# Side-chain replacements in a minibinder against a bacterial orphan protein

A phenylalanine in a loop marked the site on this target, a bacterial orphan protein, beside helices bearing both charged and nonpolar side chains.

Target sequence: MATIQRQLVNLEILAEDLNSLSSGQYEGEQHIRLIEEYKEALEHLSVSAKPETESGFKKRLTTSTLAHVLESKQMIGVHLKLIGYVLTFWDANKKANEILDTNFGESADKRLELLQVKAIRAKAQLKTVAHAMGQADYQKFIDLLNLRDAQWQWNVLLSRY

Starting binder, 80 residues: MSEEEFKELSYKYLKKLLEEDFPEEKAEKYAKKLLEIIENNPKIWKRVVRRLEEAKTKEGAKRAASLFEFLIDRDLYKLQ

All structures and outcomes here were computed from a model, so they are plausible predictions that no measurement has verified.

At the start, the binder's third helix lay against that loop residue, the target's Phe104, and its fourth helix crossed the target's Leu100, Gln116 and Ile120. Each step made one replacement in the baseline, meaning the best design up to that point.

Step 1. Binding was modelled for aspartate 21 to tryptophan, which hurt it badly. In the binder's first helix, Asp21 had formed a salt bridge with the target's Lys127 and a backbone hydrogen bond to its Arg160. The variant could not be placed reliably, perhaps because a bulky, uncharged ring suited this basic patch poorly.

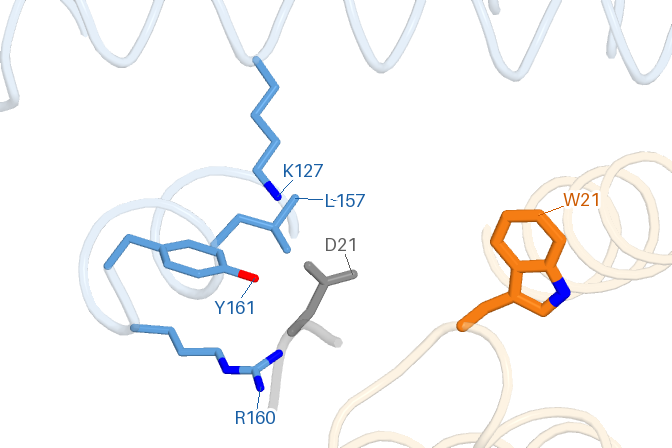
Aspartate 21 (gray) to tryptophan (orange), laid onto the earlier pose, with the target's Lys127, Leu157, Arg160 and Tyr161 in blue. The close-ups each come from a single predicted structure, whose polar contacts are dashed; the text goes by what most predictions agree on, which may be fewer bonds.

Step 2. The binder bearing serine 66 to alanine was predicted to stick better than the baseline, and it became the new baseline. Both side chains only grazed the target's Gln116 and Ile120, while binder Phe70 gained contact with target Asn97. Alanine favors helices and may have steadied the fourth helix.

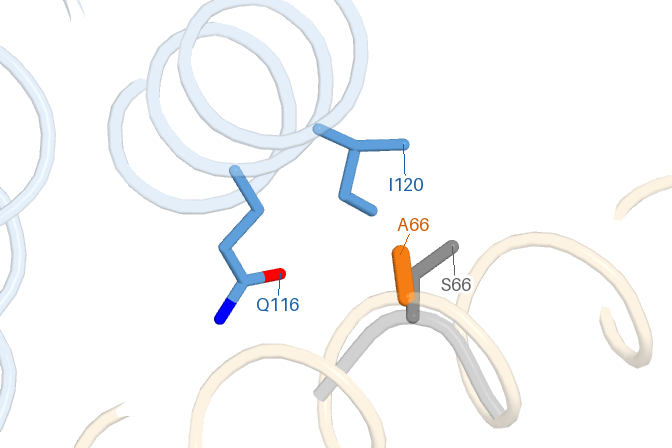
Serine 66 to alanine, beside the target's Gln116 and Ile120.

Step 3. Predicted binding, given glutamate 59 to lysine, stayed about level. Neither residue at this fourth-helix position kept contact with the target, which probably explained why reversing the charge mattered little. Contacts gained elsewhere, including binder Lys43 against target Phe104, brought no clear benefit, and Glu59 remained.

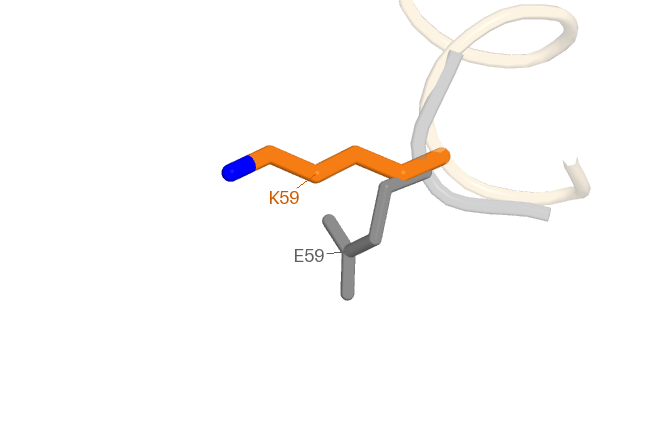
Glutamate 59 to lysine, with no target residue near enough to draw.

Step 4. Binding was computed for aspartate 73 to asparagine, which weakened it. From the fourth helix, Asp73 had rested against the target's Phe89 and formed a salt bridge with its Lys123. The variant's placement was uncertain, but asparagine is nearly the same size, so the missing charge was the likely cause.

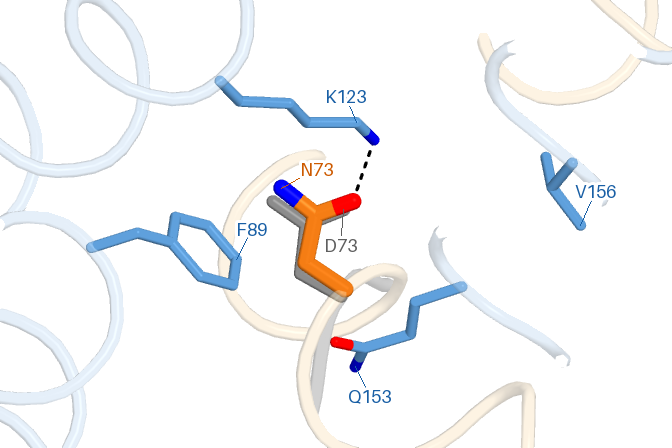
Aspartate 73 to asparagine, near the target's Phe89 and Lys123.

Step 5. The binder bearing leucine 52 to alanine was expected to stick far worse than the baseline. Leu52, in the third helix, had no lasting target contact, yet the variant lacked a dependable bound arrangement. Interface contacts did not explain this; the leucine may have supported the binder's own fold.

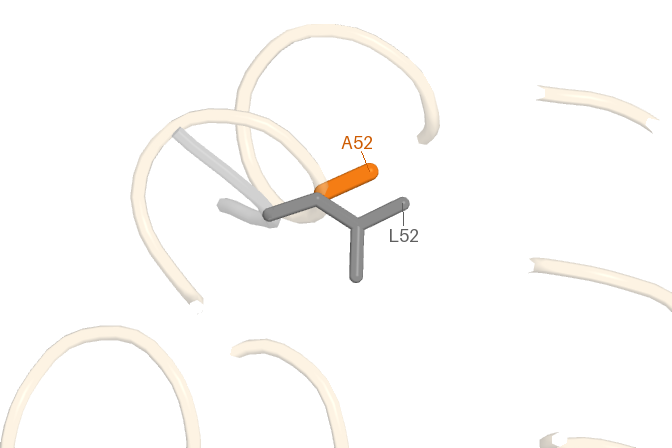
Leucine 52 to alanine, with no target residue within drawing range.

Step 6. Modelled binding, given arginine 74 to phenylalanine, dropped sharply. Arg74, in the fourth helix, had made a hydrogen bond to the target's Asn97 and a salt bridge with its Asp101. A phenyl ring could supply neither, which may be why no convincing complex emerged.

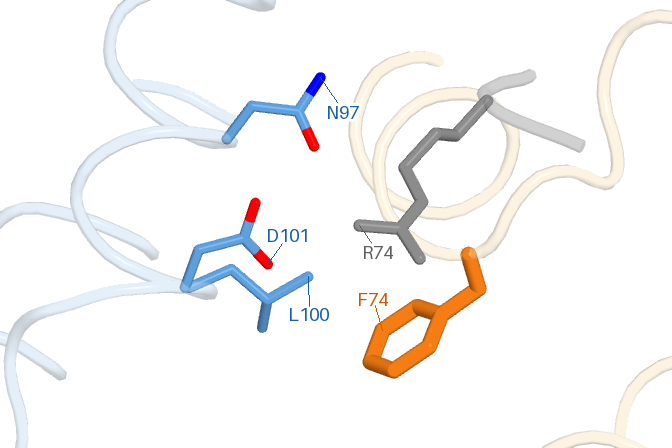
Arginine 74 to phenylalanine, laid onto the earlier pose beside the target's Asn97, Leu100 and Asp101.

Step 7. Binding was modelled for arginine 47 to glutamate, which hurt it. From the third helix, Arg47 had lain against the target's Phe104 and Leu112, hydrogen-bonded to its Asn103 backbone and paired with its Asp109. The variant's position was unresolved, though repulsion between the new carboxylate and target Asp109 offered a plausible explanation.

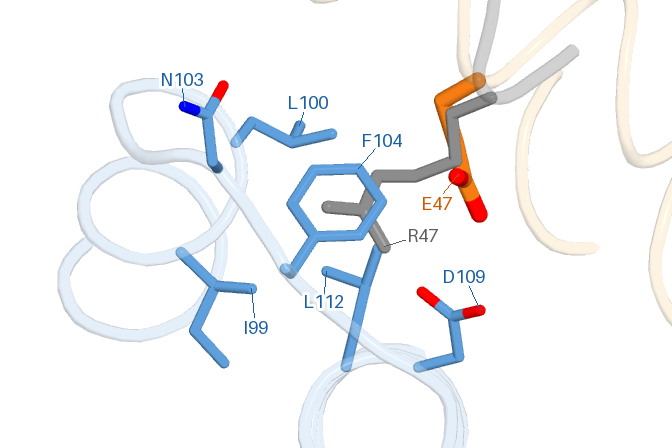
Arginine 47 to glutamate, among the target's Asn103, Phe104, Asp109 and Leu112.

Step 8. The binder bearing leucine 67 to valine was predicted to stick much worse than the baseline. Leu67, in the fourth helix, had only brushed the target's Leu100 and Gln116, too lightly to explain why the variant could not be docked reliably. Valine branches next to the backbone, a shape that may have fitted this helical position poorly.

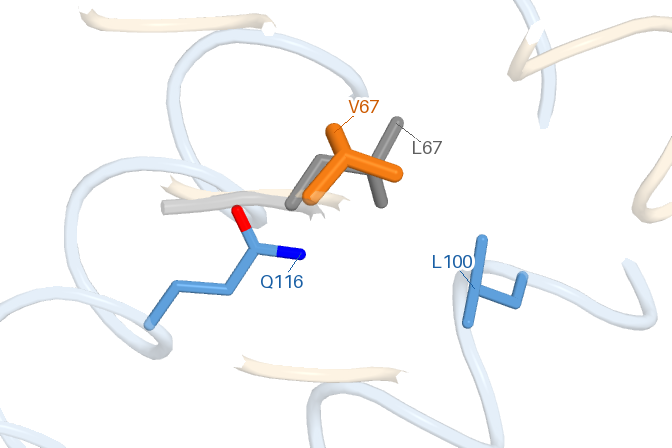
Leucine 67 to valine, beside the target's Leu100 and Gln116.

Step 9. Computed binding, given leucine 76 to asparagine, fell steeply. Late in the fourth helix, Leu76 had touched the target's Trp152 in the starting design but had no consistent partner in the baseline. The variant had no trustworthy placement, and contacts gave no reason. A polar side chain may have disturbed the binder's own packing.

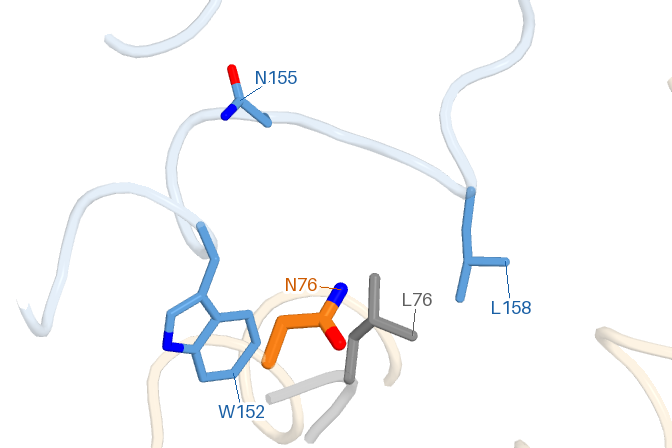
Leucine 76 to asparagine, near the target's Trp152, Asn155 and Leu158.

Step 10. Binding was computed for arginine 74 to histidine, which hurt it severely. No well-defined complex remained. Histidine is shorter than arginine and mostly neutral, so it probably could not maintain the links to the target's Asn97 and Asp101. As with phenylalanine, this suggested a need for reach and positive charge.

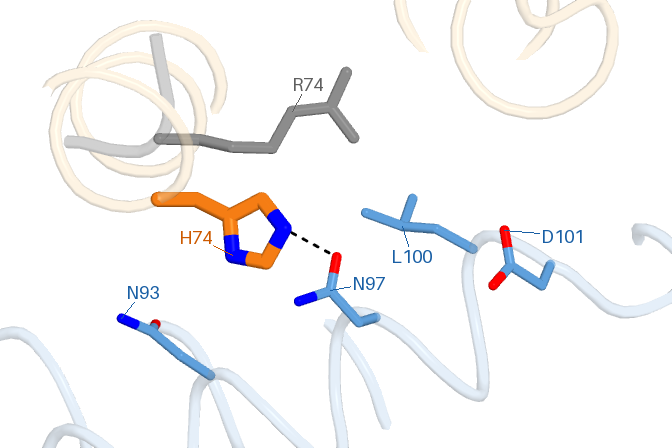
Arginine 74 to histidine, with the target's Asn97, Leu100 and Asp101.

Step 11. The binder bearing lysine 46 to arginine was expected to stick about as well as the baseline. Either residue leaned from the third helix onto the target's Phe104, so the two long, basic side chains appeared interchangeable. Binder Arg74 gained packing against target Asn97 without evident benefit, and Lys46 stayed.

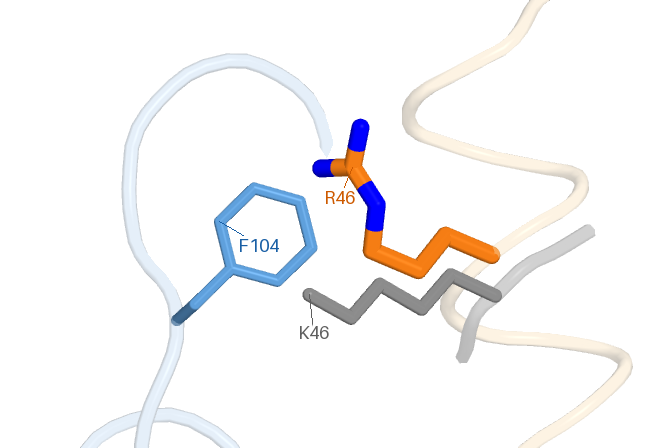
Lysine 46 to arginine, beside the target's Phe104.

Step 12. Predicted binding, given aspartate 73 to valine, dropped greatly. Valine could not reproduce the salt bridge to the target's Lys123, and the binder's position became uncertain. The loss exceeded that with asparagine, perhaps because valine gave up polarity as well as charge and added a branch near the helix backbone.

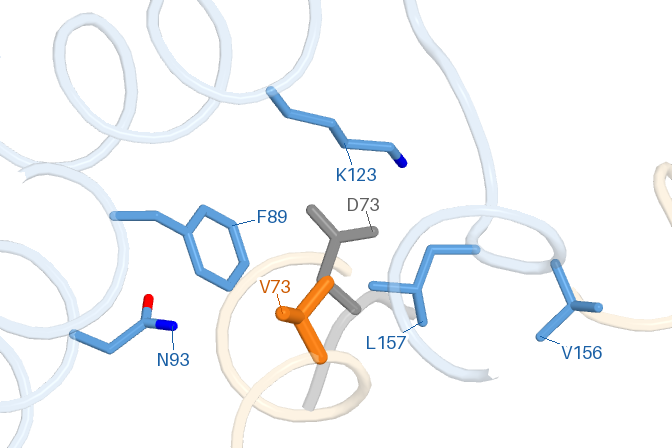
Aspartate 73 to valine, near the target's Phe89, Asn93 and Lys123.

Step 13. Binding was modelled for arginine 47 to methionine, which helped, and Met47 joined Ala66 in the baseline. Methionine kept the packing against the target's Phe104 and Leu112 but gave up the bonds to its Asn103 backbone and Asp109. A flexible, nonpolar chain probably suited this patch because it avoided the cost of partly burying a charge.

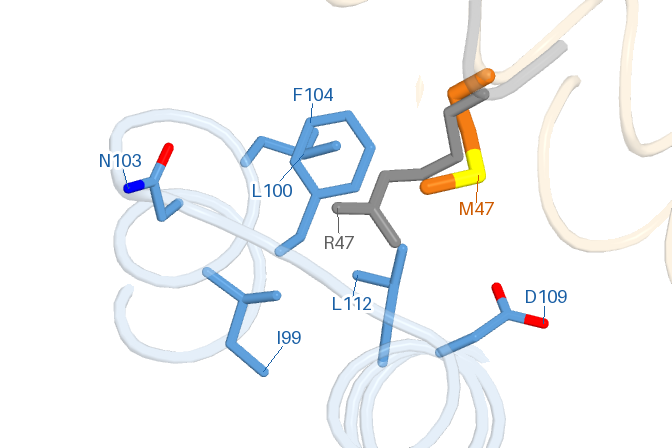
Arginine 47 to methionine, among the target's Leu100, Phe104, Asp109 and Leu112.

Step 14. The binder bearing phenylalanine 70 to threonine was predicted to stick roughly as well as the baseline. From the fourth helix, the ring had covered the target's Asn93, Ala96, Leu100 and Gln116; threonine instead hydrogen-bonded to that glutamine. Binder Ile44 gained contact with target Leu100, while binder Met47 lost target Leu112. These changes apparently balanced, and Phe70 was retained.

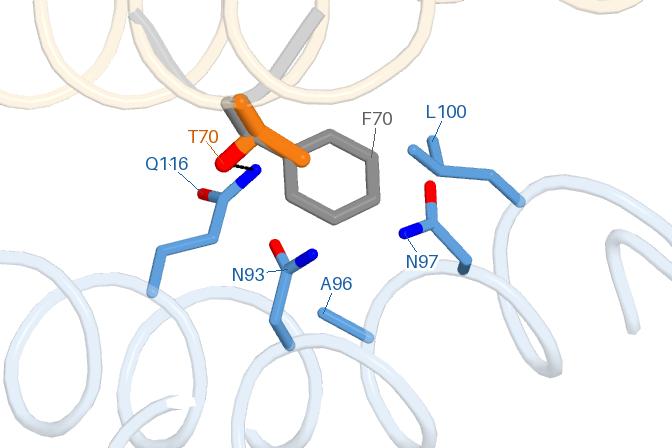
Phenylalanine 70 to threonine, with the target's Asn93, Ala96, Leu100 and Gln116.

Step 15. Computed binding, given leucine 67 to serine, rose, and Ser67 was carried forward. A glancing contact with the target's Gln116 became a hydrogen bond, which neither a leucine nor a valine side chain could offer. Binder Arg50 gained a salt bridge with target Asp109, and binder Arg51 settled against target Glu113 while losing its bond to target Gln116. Links from binder Glu19 to target Arg160 and binder Asp21 to target Lys127 also disappeared. The gain may have reflected both the hydroxyl and this rearrangement.

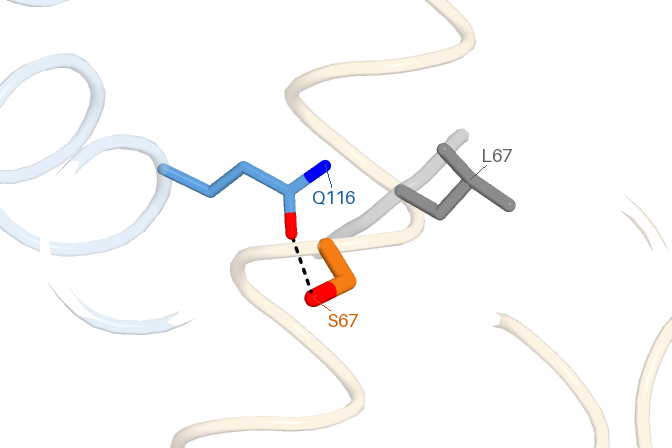
Leucine 67 to serine, beside the target's Gln116.

Step 16. Binding was modelled for methionine 47 to arginine, which hurt it greatly. Where methionine had touched only the target's Leu112, arginine also reached its Leu100 and paired with its Asp109. Despite small additions elsewhere, binder Arg51 lost its salt bridge with target Glu113, and binder Arg74 lost its bonds to target Asn97 and Asp101. Accommodating arginine here seemed to cost more across the interface than it returned locally.

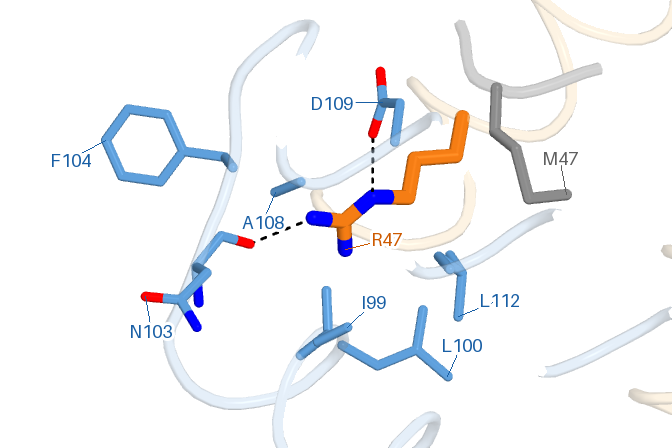
Methionine 47 to arginine, among the target's Leu100, Phe104, Asp109 and Leu112.

The best design came from step 15 and combined serine 66 to alanine, arginine 47 to methionine and leucine 67 to serine. It was predicted to bind far better than the start, with a confidently modelled interface.

Final sequence: MSEEEFKELSYKYLKKLLEEDFPEEKAEKYAKKLLEIIENNPKIWKMVVRRLEEAKTKEGAKRAAASFEFLIDRDLYKLQ

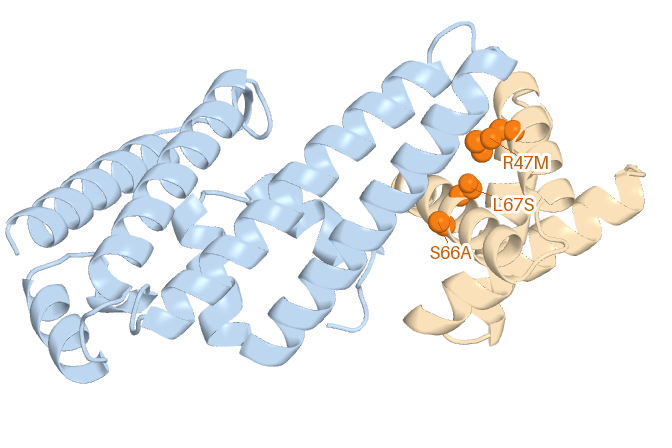
The whole final complex, with the target pale blue, the binder pale orange and side chains that differ from the start as orange spheres.

For this target, the predictions favored a largely uncharged center bordered by salt bridges. At the center, binder position 47 did best with flexible, nonpolar methionine against target Leu112, position 66 with alanine against target Val117 and Ile120, and position 67 with a small hydrogen-bonding side chain facing target Gln116. Binder position 70 accepted either a broad ring or threonine, and positions 46 and 59 tolerated the replacements tried.

At the border, the predictions favored acidic side chains at binder positions 21 and 73, finally paired with target Arg160 and Lys123, and a long, basic one at 74 for target Asn97 and Asp101. Binder Arg50, Arg51 and Arg63 met the target's acidic Asp109 and Glu113, though none was replaced to test its role. In the binder, the predictions disfavored removing the charge at 21, 73 or 74, placing either charge at 47, using valine at 67, and trading Leu52 for alanine or Leu76 for asparagine.